The target was ribosome maturation factor RimM.

Target sequence (residues cited without a prefix): MQVDDLLVVGRLGRSMGLLGGLKLFLQSDCLECLVAKARVYAYTPLSPVHALTIKNYNHDLALIFFEEITSKEQAKLLTLHTLAMSQEETLKYCHLQEGEFLYCQLLNLEVLDGEEVLGRVANIERLAGTDYLYVQTPKKLFLIPYIDAYILHTDLENRRIYTQHARGLLEQS

Starting antibody Fv (heavy chain H:, light chain L:, each numbered sequentially): VH: QVQLVQSGAEVKKPGASVKVSCKASGYTLTDYYMNWVRQAPGQGLEWMGEIGPGDDDTYYDEKFQGRVTMTRDTSISTAYMELSRLRSDDTAVYYCARAISGEIEGLDYWGQGTTVTVSS VL: DIQMTQSPSFLSASVGDRVTITCRASQSVYNALAWYQQKPEKAPKRLIYKASSLQSGVPSRFSGSGSGTEFTLTISSLQPEDFATYYCQQDVTGYYTFGQGTKLEIK

A model of the two together, with the target as the first chain:
């Protein structure tokens, strides 16, 4: 399992209690994935990837339990580990509306304006409530708001994002 | 009203043990961690460890592992810290301090401190 | 272990001055940082928790900011009762780590 293929859920903090609970510092927008039976992975740069199964997540306490971790001693070994989930597993639980995508699905897609390829998505960030595509062209990086004014169609099968008026954003950048 | 009241000052010889008490009022002891922090004269704050909410739910700083024991008696709302094999550099003010279980908000209420002097 | 370093260690200021004290963590502590005030011969008192939340009863001239590895405590207009030692503290790992302290003295 390559770490680069995983979507970060958050980071595990201190152990809490005697039954293997761990504090979770969330870094994901999808809380629906934190359900019983969901498959996750815990790792650091210096440790092997640990495959784990969520037993329970207490939202009010930000406290997570795993089926494999049943004691305080076991839990302490996971402190400061990154907790992550596969894209496939994330999609099982995150209820995406029509036209919504995970950020990782949009990375490296070709961005077109008409027949012209402008570049590839290098990054996505949410700024002031709007998602922006950072598009790398041969010459520079520019931003396209991911909204209907600019985005006509996102085709994951062909790995393309069809836009309108995005050429103007490039010229003004 | 939350209040933590500690036992009185102690004078000990090197090699002895000291047990400091911390009586809690105004809240349910089993909903919180009790922490112990010490401060040597003219020095900063040094965390020693914590206990709770469970009886065996202790976590000690490595520096004190093997010399410190933290316990509690929930029937009288009192936590205890015992430090053994005392040395002169254990001379300090010892504080109990409360942390809420399940949140990471630091130490919201502190006891008045107990001065422990270790001298030959 | 996560190391917490405060700067400056000593600060001399006058009543009415704006004062800032910085706390740096050796690795991210997210927003899990608290600030304490300690006067001579007294127990510490929590001023700020979760980096920027003001403890009830603490004057609004105190504020906290920052996240990750860099944090600041600000006193907007010093009062005579603010001359004390200030500590930052993290509790991300279950090991509570205090900064070394910043002593604030009257100029």
């Amino acid at each position: 399992m390559q770490v680069d293929d995983l979507l970060v859920v958050g980071r595990l903090g201190r152990s809490m209690g005697l039954l293997g609970g761990l504090k979770l510092f969330l870094q994901s927008d999808c809380l629906e994935c934190l359900v019983a039976k969901a498959r996750v992975y815990a790792y650091t740069p210096l440790s092997p990837v640990h495959a784990l199964t969520i037993k329970n997540y207490n939202h009010d306490l930000a406290l997570i339990f795993f089926e494999e971790i049943t004691s305080k001693e076991q839990a302490k070994l996971l402190t400061l580990h990154t907790l992550a989930m596969s894209q496939e597993e994330t999609l099982k639980y995150c209820h995406l509306q029509e036209g919504e995508f995970l950020y990782c699905q949009l990375l490296n897609l070709e961005v077109l304006d008409g027949e012209e390829v402008l570049g590839r998505v290098a990054n996505i960030e949410r700024l002031a409530g709007t998602d922006y595509l950072y598009v790398q062209t041969p010459k520079k990086l520019f931003l396209i708001p991911y909204i209907d004014a600019y985005i006509l169609h996102t085709d994951l099968e062909n790995r393309r994002i069809y836009t309108q008026h995005a050429r103007g954003l490039l010229e003004q950048s | 009203q939350v209040q933590l009241v500690q036992s009185g000052a102690e004078v000990k010889k090197p090699g002895a043990s000291v047990k400091v008490s911390c009586k809690a009022s105004g809240y349910t002891l089993t909903d919180y961690y009790m922490n112990w922090v010490r401060q040597a004269p003219g020095q900063g704050l040094e965390w020693m460890g914590e206990i709770g909410p469970g009886d065996d739910d202790t976590y000690y700083d490595e520096k004190f592992q093997g010399r410190v024991t933290m316990t509690r008696d929930t029937s009288i709302s009192t936590a205890y810290m015992e430090l053994s094999r005392l040395r002169s550099d254990d001379t300090a003010v010892y504080y109990c301090a409360r942390a809420i279980s399940g949140e990471i908000e630091g130490l919201d209420y502190w006891g008045q401190g107990t001065t422990v002097t270790v001298s030959s | 272990d996560i190391q917490m370093t405060q700067s400056p260690s000593f600060l001399s200021a006058s009543v009415g001055d704006r004062v800032t004290i910085t706390c740096r963590a050796s690795q991210s502590v997210y927003n899990a940082l608290a600030w304490y005030q300690q006067k001579p011969e007294k127990a510490p008192k929590r001023l700020i928790y979760k980096a920027s939340s003001l403890q009830s009863g603490v004057p609004s001239r105190f504020s906290g900011s920052g996240s990750g590895t860099e944090f600041t405590l600000t006193i907007s207009s010093l009062q005579p009762e603010d001359f004390a030692t200030y500590y930052c503290q993290q509790d991300v790992t279950g090991y509570y780590t205090f900064g070394q302290g910043t002593k604030l003295e009257i100029k």

Nothing was measured in a laboratory; every structure and every effect was a computational prediction.

## Variant 1

Binding was evaluated for H:I104D, which was predicted to hurt it. The isoleucine, in CDR-H3, had rested against K23 and F25, and with aspartate the complex could not be modelled reliably. Losing a nonpolar partner for F25 may have been responsible.

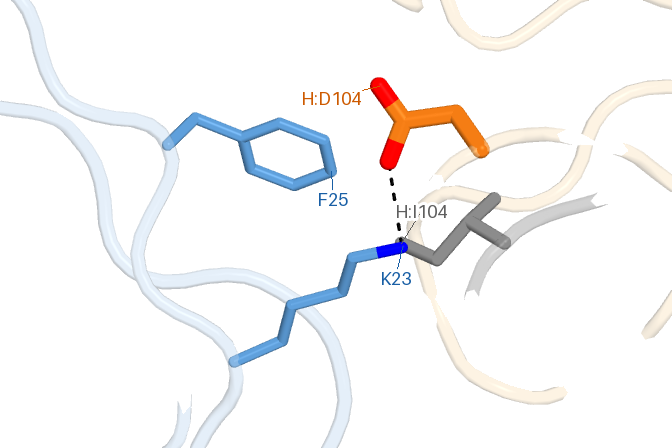
H:I104D beside K23 and F25, with the old side chain gray, the new one orange and target residues blue. Dashes in these pictures mark polar contacts in a single prediction; the text follows the consensus of the predictions, so the two can differ.

## Variant 2

Predicted binding strength with H:D56Q, H:T58W, H:Y59Q and L:Y95V seemed higher than for the starting antibody, and this became the working design. In CDR-H2, H:58 lost its backbone hydrogen bond to K72 and H:59 its packing against K76, while H:56 stayed marginal and L:95 stayed off the target. A new hydrogen bond from L:Q27 to R11 may have helped, but the contacts explained little.

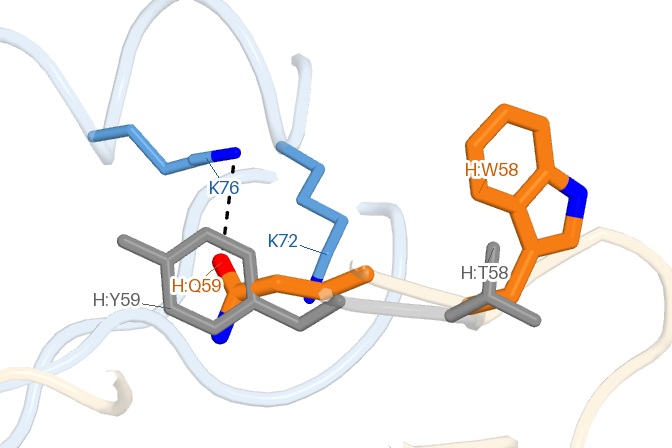
H:Y59Q and H:T58W near K72 and K76.

## Variant 3

With H:I104W, L:V92D, L:T93Y and L:G94Q, modelled binding got far worse. In CDR-L3, L:V92 had lain against F25, and L:T93 against T79 and L80. No dependable pose emerged, perhaps because this largely nonpolar patch could not accept the added charge and bulk.

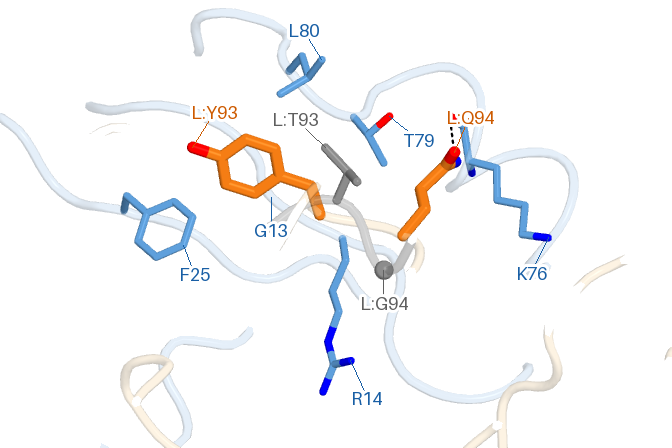
L:T93Y and L:G94Q with R14, T79 and L80.

## Variant 4

The sequence containing H:E50Q, H:G102I, H:E103M and H:I104D was predicted to bind more loosely. The salt bridge from H:50 to R14 became a hydrogen bond, H:102 exchanged its backbone bond to K23 for packing against L61, and L:Q27 released R11. A new salt bridge between H:D104 and K23 apparently did not compensate.

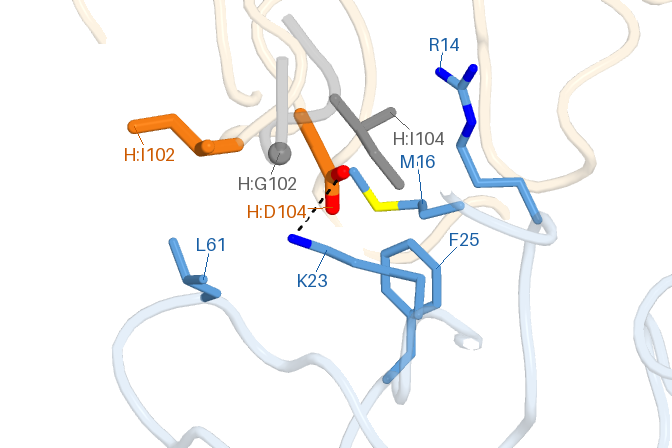
H:I104D and H:G102I among K23, F25 and L61.

## Variant 5

L:V92Q was expected to make the antibody a far looser binder than the working design. Valine had packed against F25 while its backbone hydrogen-bonded to that of R14. Glutamine left the placement uncertain, suggesting that a longer, polar side chain fitted poorly here.

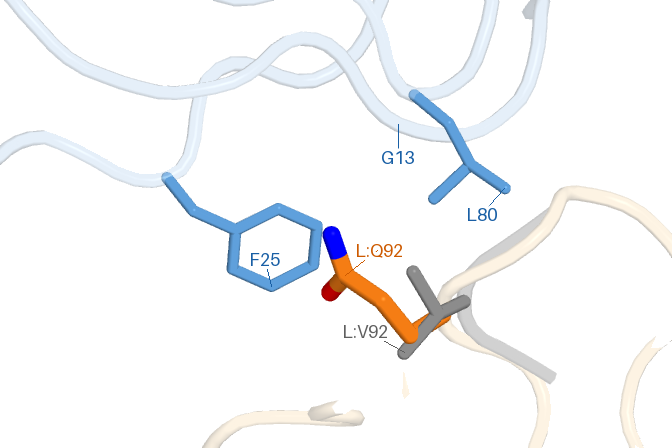
L:V92Q laid onto the earlier design's pose, near G13, F25 and L80.

## Variant 6

Binding was evaluated for H:S101Y, which helped in the prediction and was carried forward. The CDR-H3 serine had only grazed M16, whereas tyrosine packed against it. An aromatic ring plausibly gave the flexible, nonpolar methionine a broader surface to rest on.

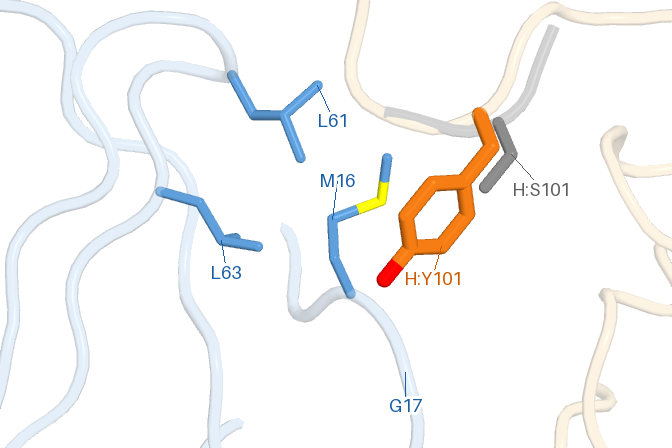
H:S101Y with M16, G17, L61 and L63.

## Variant 7

Computed binding strength with H:Q56D, H:I104D, L:N31D and L:G94N seemed level with the working design, which was retained. L:N94 packed against R14 and hydrogen-bonded to S15, and L:A32 reached F25, but H:104 lost hold of K23 and F25. These gains and losses may have cancelled; contacts at H:56 and L:31 remained marginal or absent.

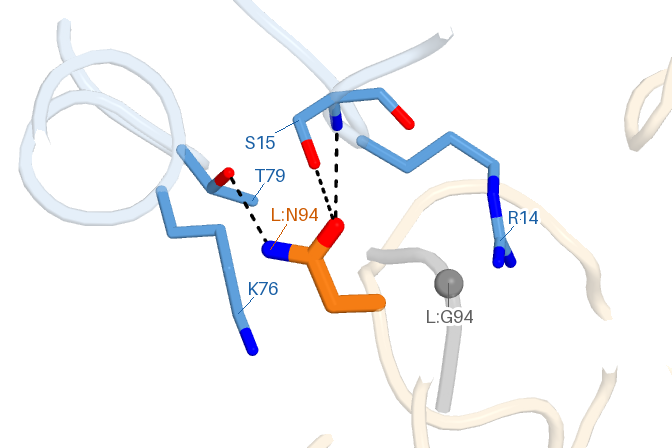
L:G94N beside R14 and S15.

## Variant 8

When it came to L:V92W, predicted binding got far worse. Tryptophan kept valine's contacts and added R11, L12 and G13, but H:I104 shifted from F25 to R14, and L:Q27 lost its bond to R11. The large ring probably won its contacts by displacing neighbors.

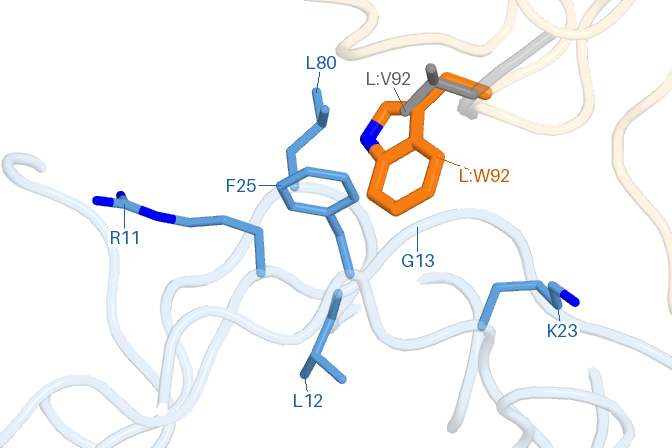
L:V92W among R11, L12, G13 and F25.

## Variant 9

The sequence containing H:Y33K, H:Q56I, L:T93E and L:G94W was computed to bind far more loosely. In CDR-H1, H:Y33 had covered M16 and hydrogen-bonded to the G17 backbone. The variant gave no trustworthy complex; charges introduced near nonpolar M16 and L80 were possible causes.

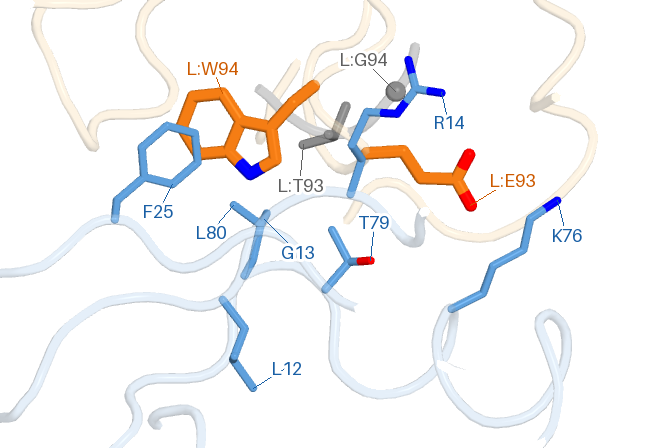
L:G94W and L:T93E near R14, T79 and L80.

## Variant 10

Together, H:W58Y, H:G102M, L:V92A and L:T93L were predicted to make a much looser binder. H:M102 kept the backbone bond to K23 and reached M16, L61 and L63, but H:Y33 lost M16, possibly crowded out. L:A92 retained valine's partners, while L:L93 held L80 but lost T79. No single change could be blamed.

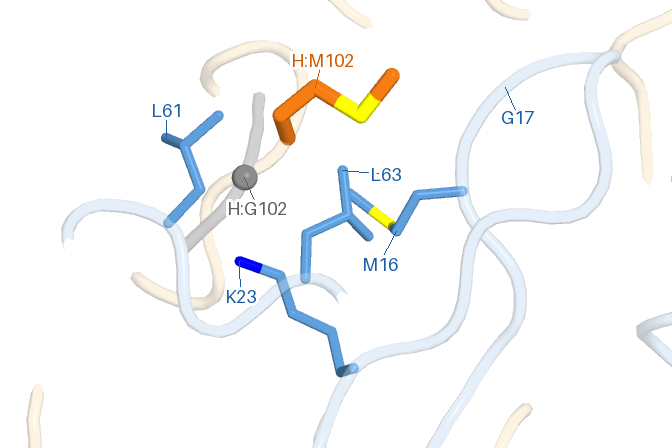
H:G102M with M16, K23, L61 and L63.

## Variant 11

Binding was evaluated for H:E50D, H:I104S, L:Y30W and L:T93R, which hurt it severely in the prediction. The replaced residues had all engaged the target, including the R14 salt bridge and packing around F25. Without a reliable new pose, the cause remained unresolved.

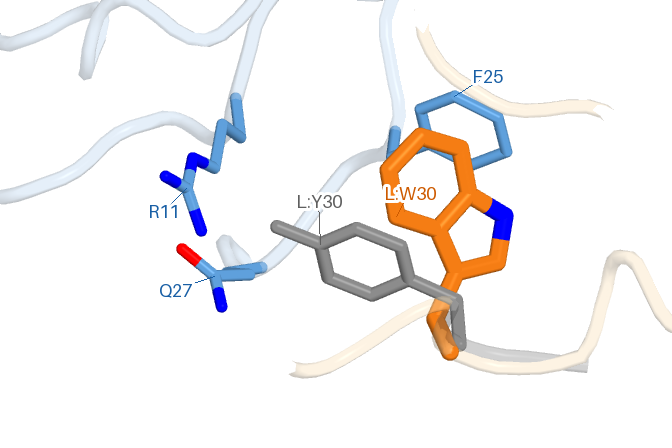
L:Y30W laid onto the earlier design's pose, near R11, F25 and Q27.

## Variant 12

Modelled binding strength with H:G54D, H:Q59Y, L:Y30F and L:Y96I seemed higher, and all four entered the working design. H:D54 settled against L18, the restored H:Y59 regained K76, and L:F30 in CDR-L1 added target Q27 to its R11 and F25 contacts. H:D57 gained a hydrogen bond to the G17 backbone, while L:96 lost only a glancing contact with R14. Broader packing probably contributed, though no change was isolated.

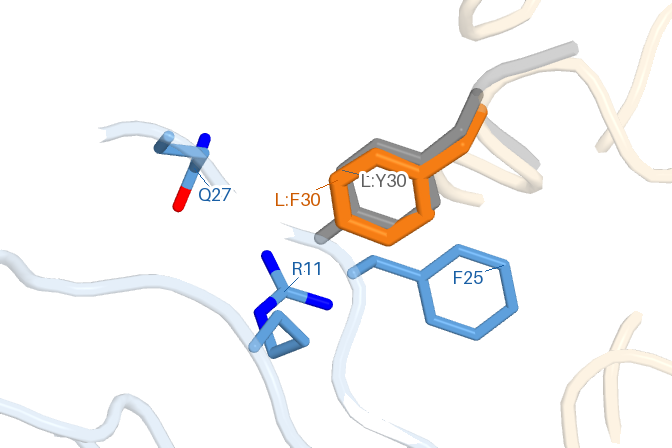
L:Y30F beside target R11, F25 and Q27.

## Variant 13

With L:G94N alone, predicted binding stayed about where it was, and glycine was kept. Asparagine again turned a faint R14 contact into packing and hydrogen-bonded to S15. Those bonds may merely have repaid the cost of stripping water from polar groups.

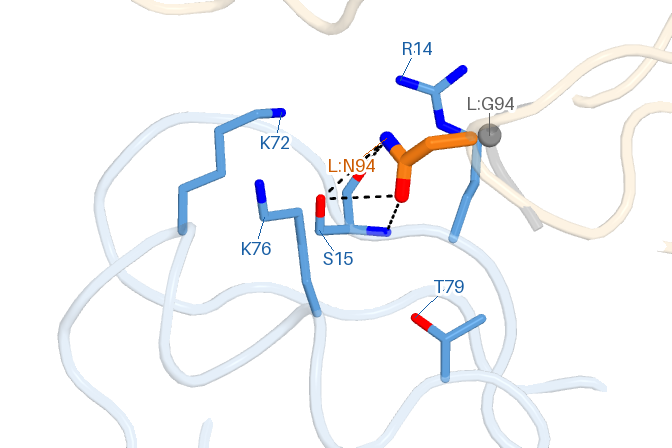
L:G94N with R14, S15, K76 and T79.

## Variant 14

The sequence containing H:Y33W, H:E50Y, H:W58S and L:G94Q was predicted to bind far more loosely. Salt bridges from H:50 to R14 and H:D57 to K72 disappeared, and H:W33 packed against R14 and M16 without bonding to G17. New hydrogen bonds to S15 and K72 apparently could not replace those interactions.

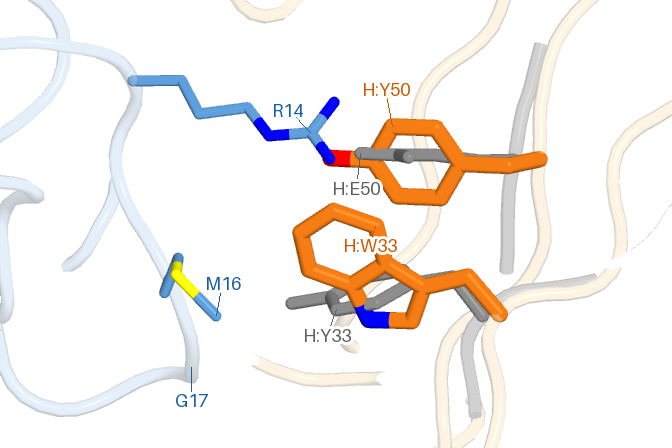
H:Y33W and H:E50Y near R14, M16 and G17.

## Variant 15

H:Q56D was expected to make the binder neither tighter nor looser, and was not adopted. Either side chain lay against L18, suggesting little preference for charge here. H:Y33 and H:D57 lost their hydrogen bonds to G17 without evident cost.

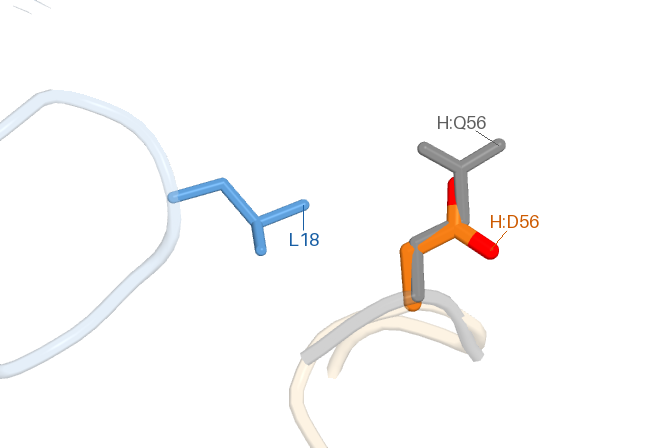
H:Q56D beside L18.

## Design preferences

Variant 12 was the best design, predicted to bind far better than the start, with moderate confidence in its interface. It carried H:G54D, H:D56Q, H:T58W, H:S101Y, L:Y30F, L:Y95V and L:Y96I.

Final sequence: VH: QVQLVQSGAEVKKPGASVKVSCKASGYTLTDYYMNWVRQAPGQGLEWMGEIGPDDQDWYYDEKFQGRVTMTRDTSISTAYMELSRLRSDDTAVYYCARAIYGEIEGLDYWGQGTTVTVSS VL: DIQMTQSPSFLSASVGDRVTITCRASQSVFNALAWYQQKPEKAPKRLIYKASSLQSGVPSRFSGSGSGTEFTLTISSLQPEDFATYYCQQDVTGVITFGQGTKLEIK

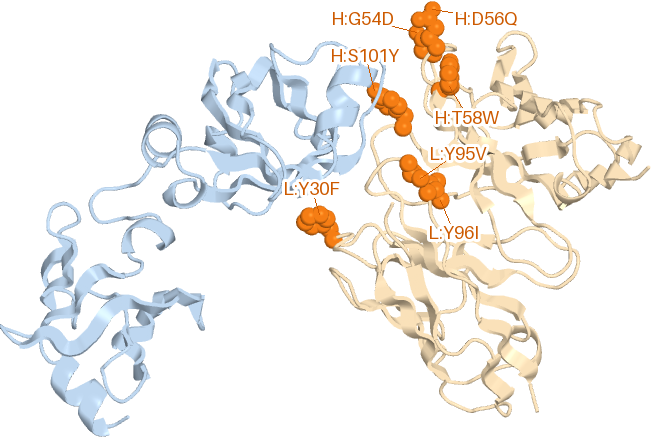
The final complex, with the target pale blue, the binder pale orange and side chains differing from the start as orange spheres.

The predictions favored aromatic packing around M16, from H:Y33 and H:Y101, the latter being the only gain traced to a single change. Around F25, they favored nonpolar side chains: L:F30, H:I104 and especially compact L:V92, where glutamine or tryptophan alone was very damaging. The best design also kept acidic H:E50 and H:D57 opposite R14 and K72, H:D54 and H:Q56 against L18, aromatic H:Y59 against K76, and small L:T93 against T79 and L80.

The predictions argued against aspartate at H:104, although one combination tolerated it. Every variant altering H:Y33, H:E50, H:G102 or L:T93 also fared worse, but always alongside other changes. Extra hydrogen bonds to S15 brought no predicted benefit, and added bulk was disfavored where it disturbed established packing on M16 or F25.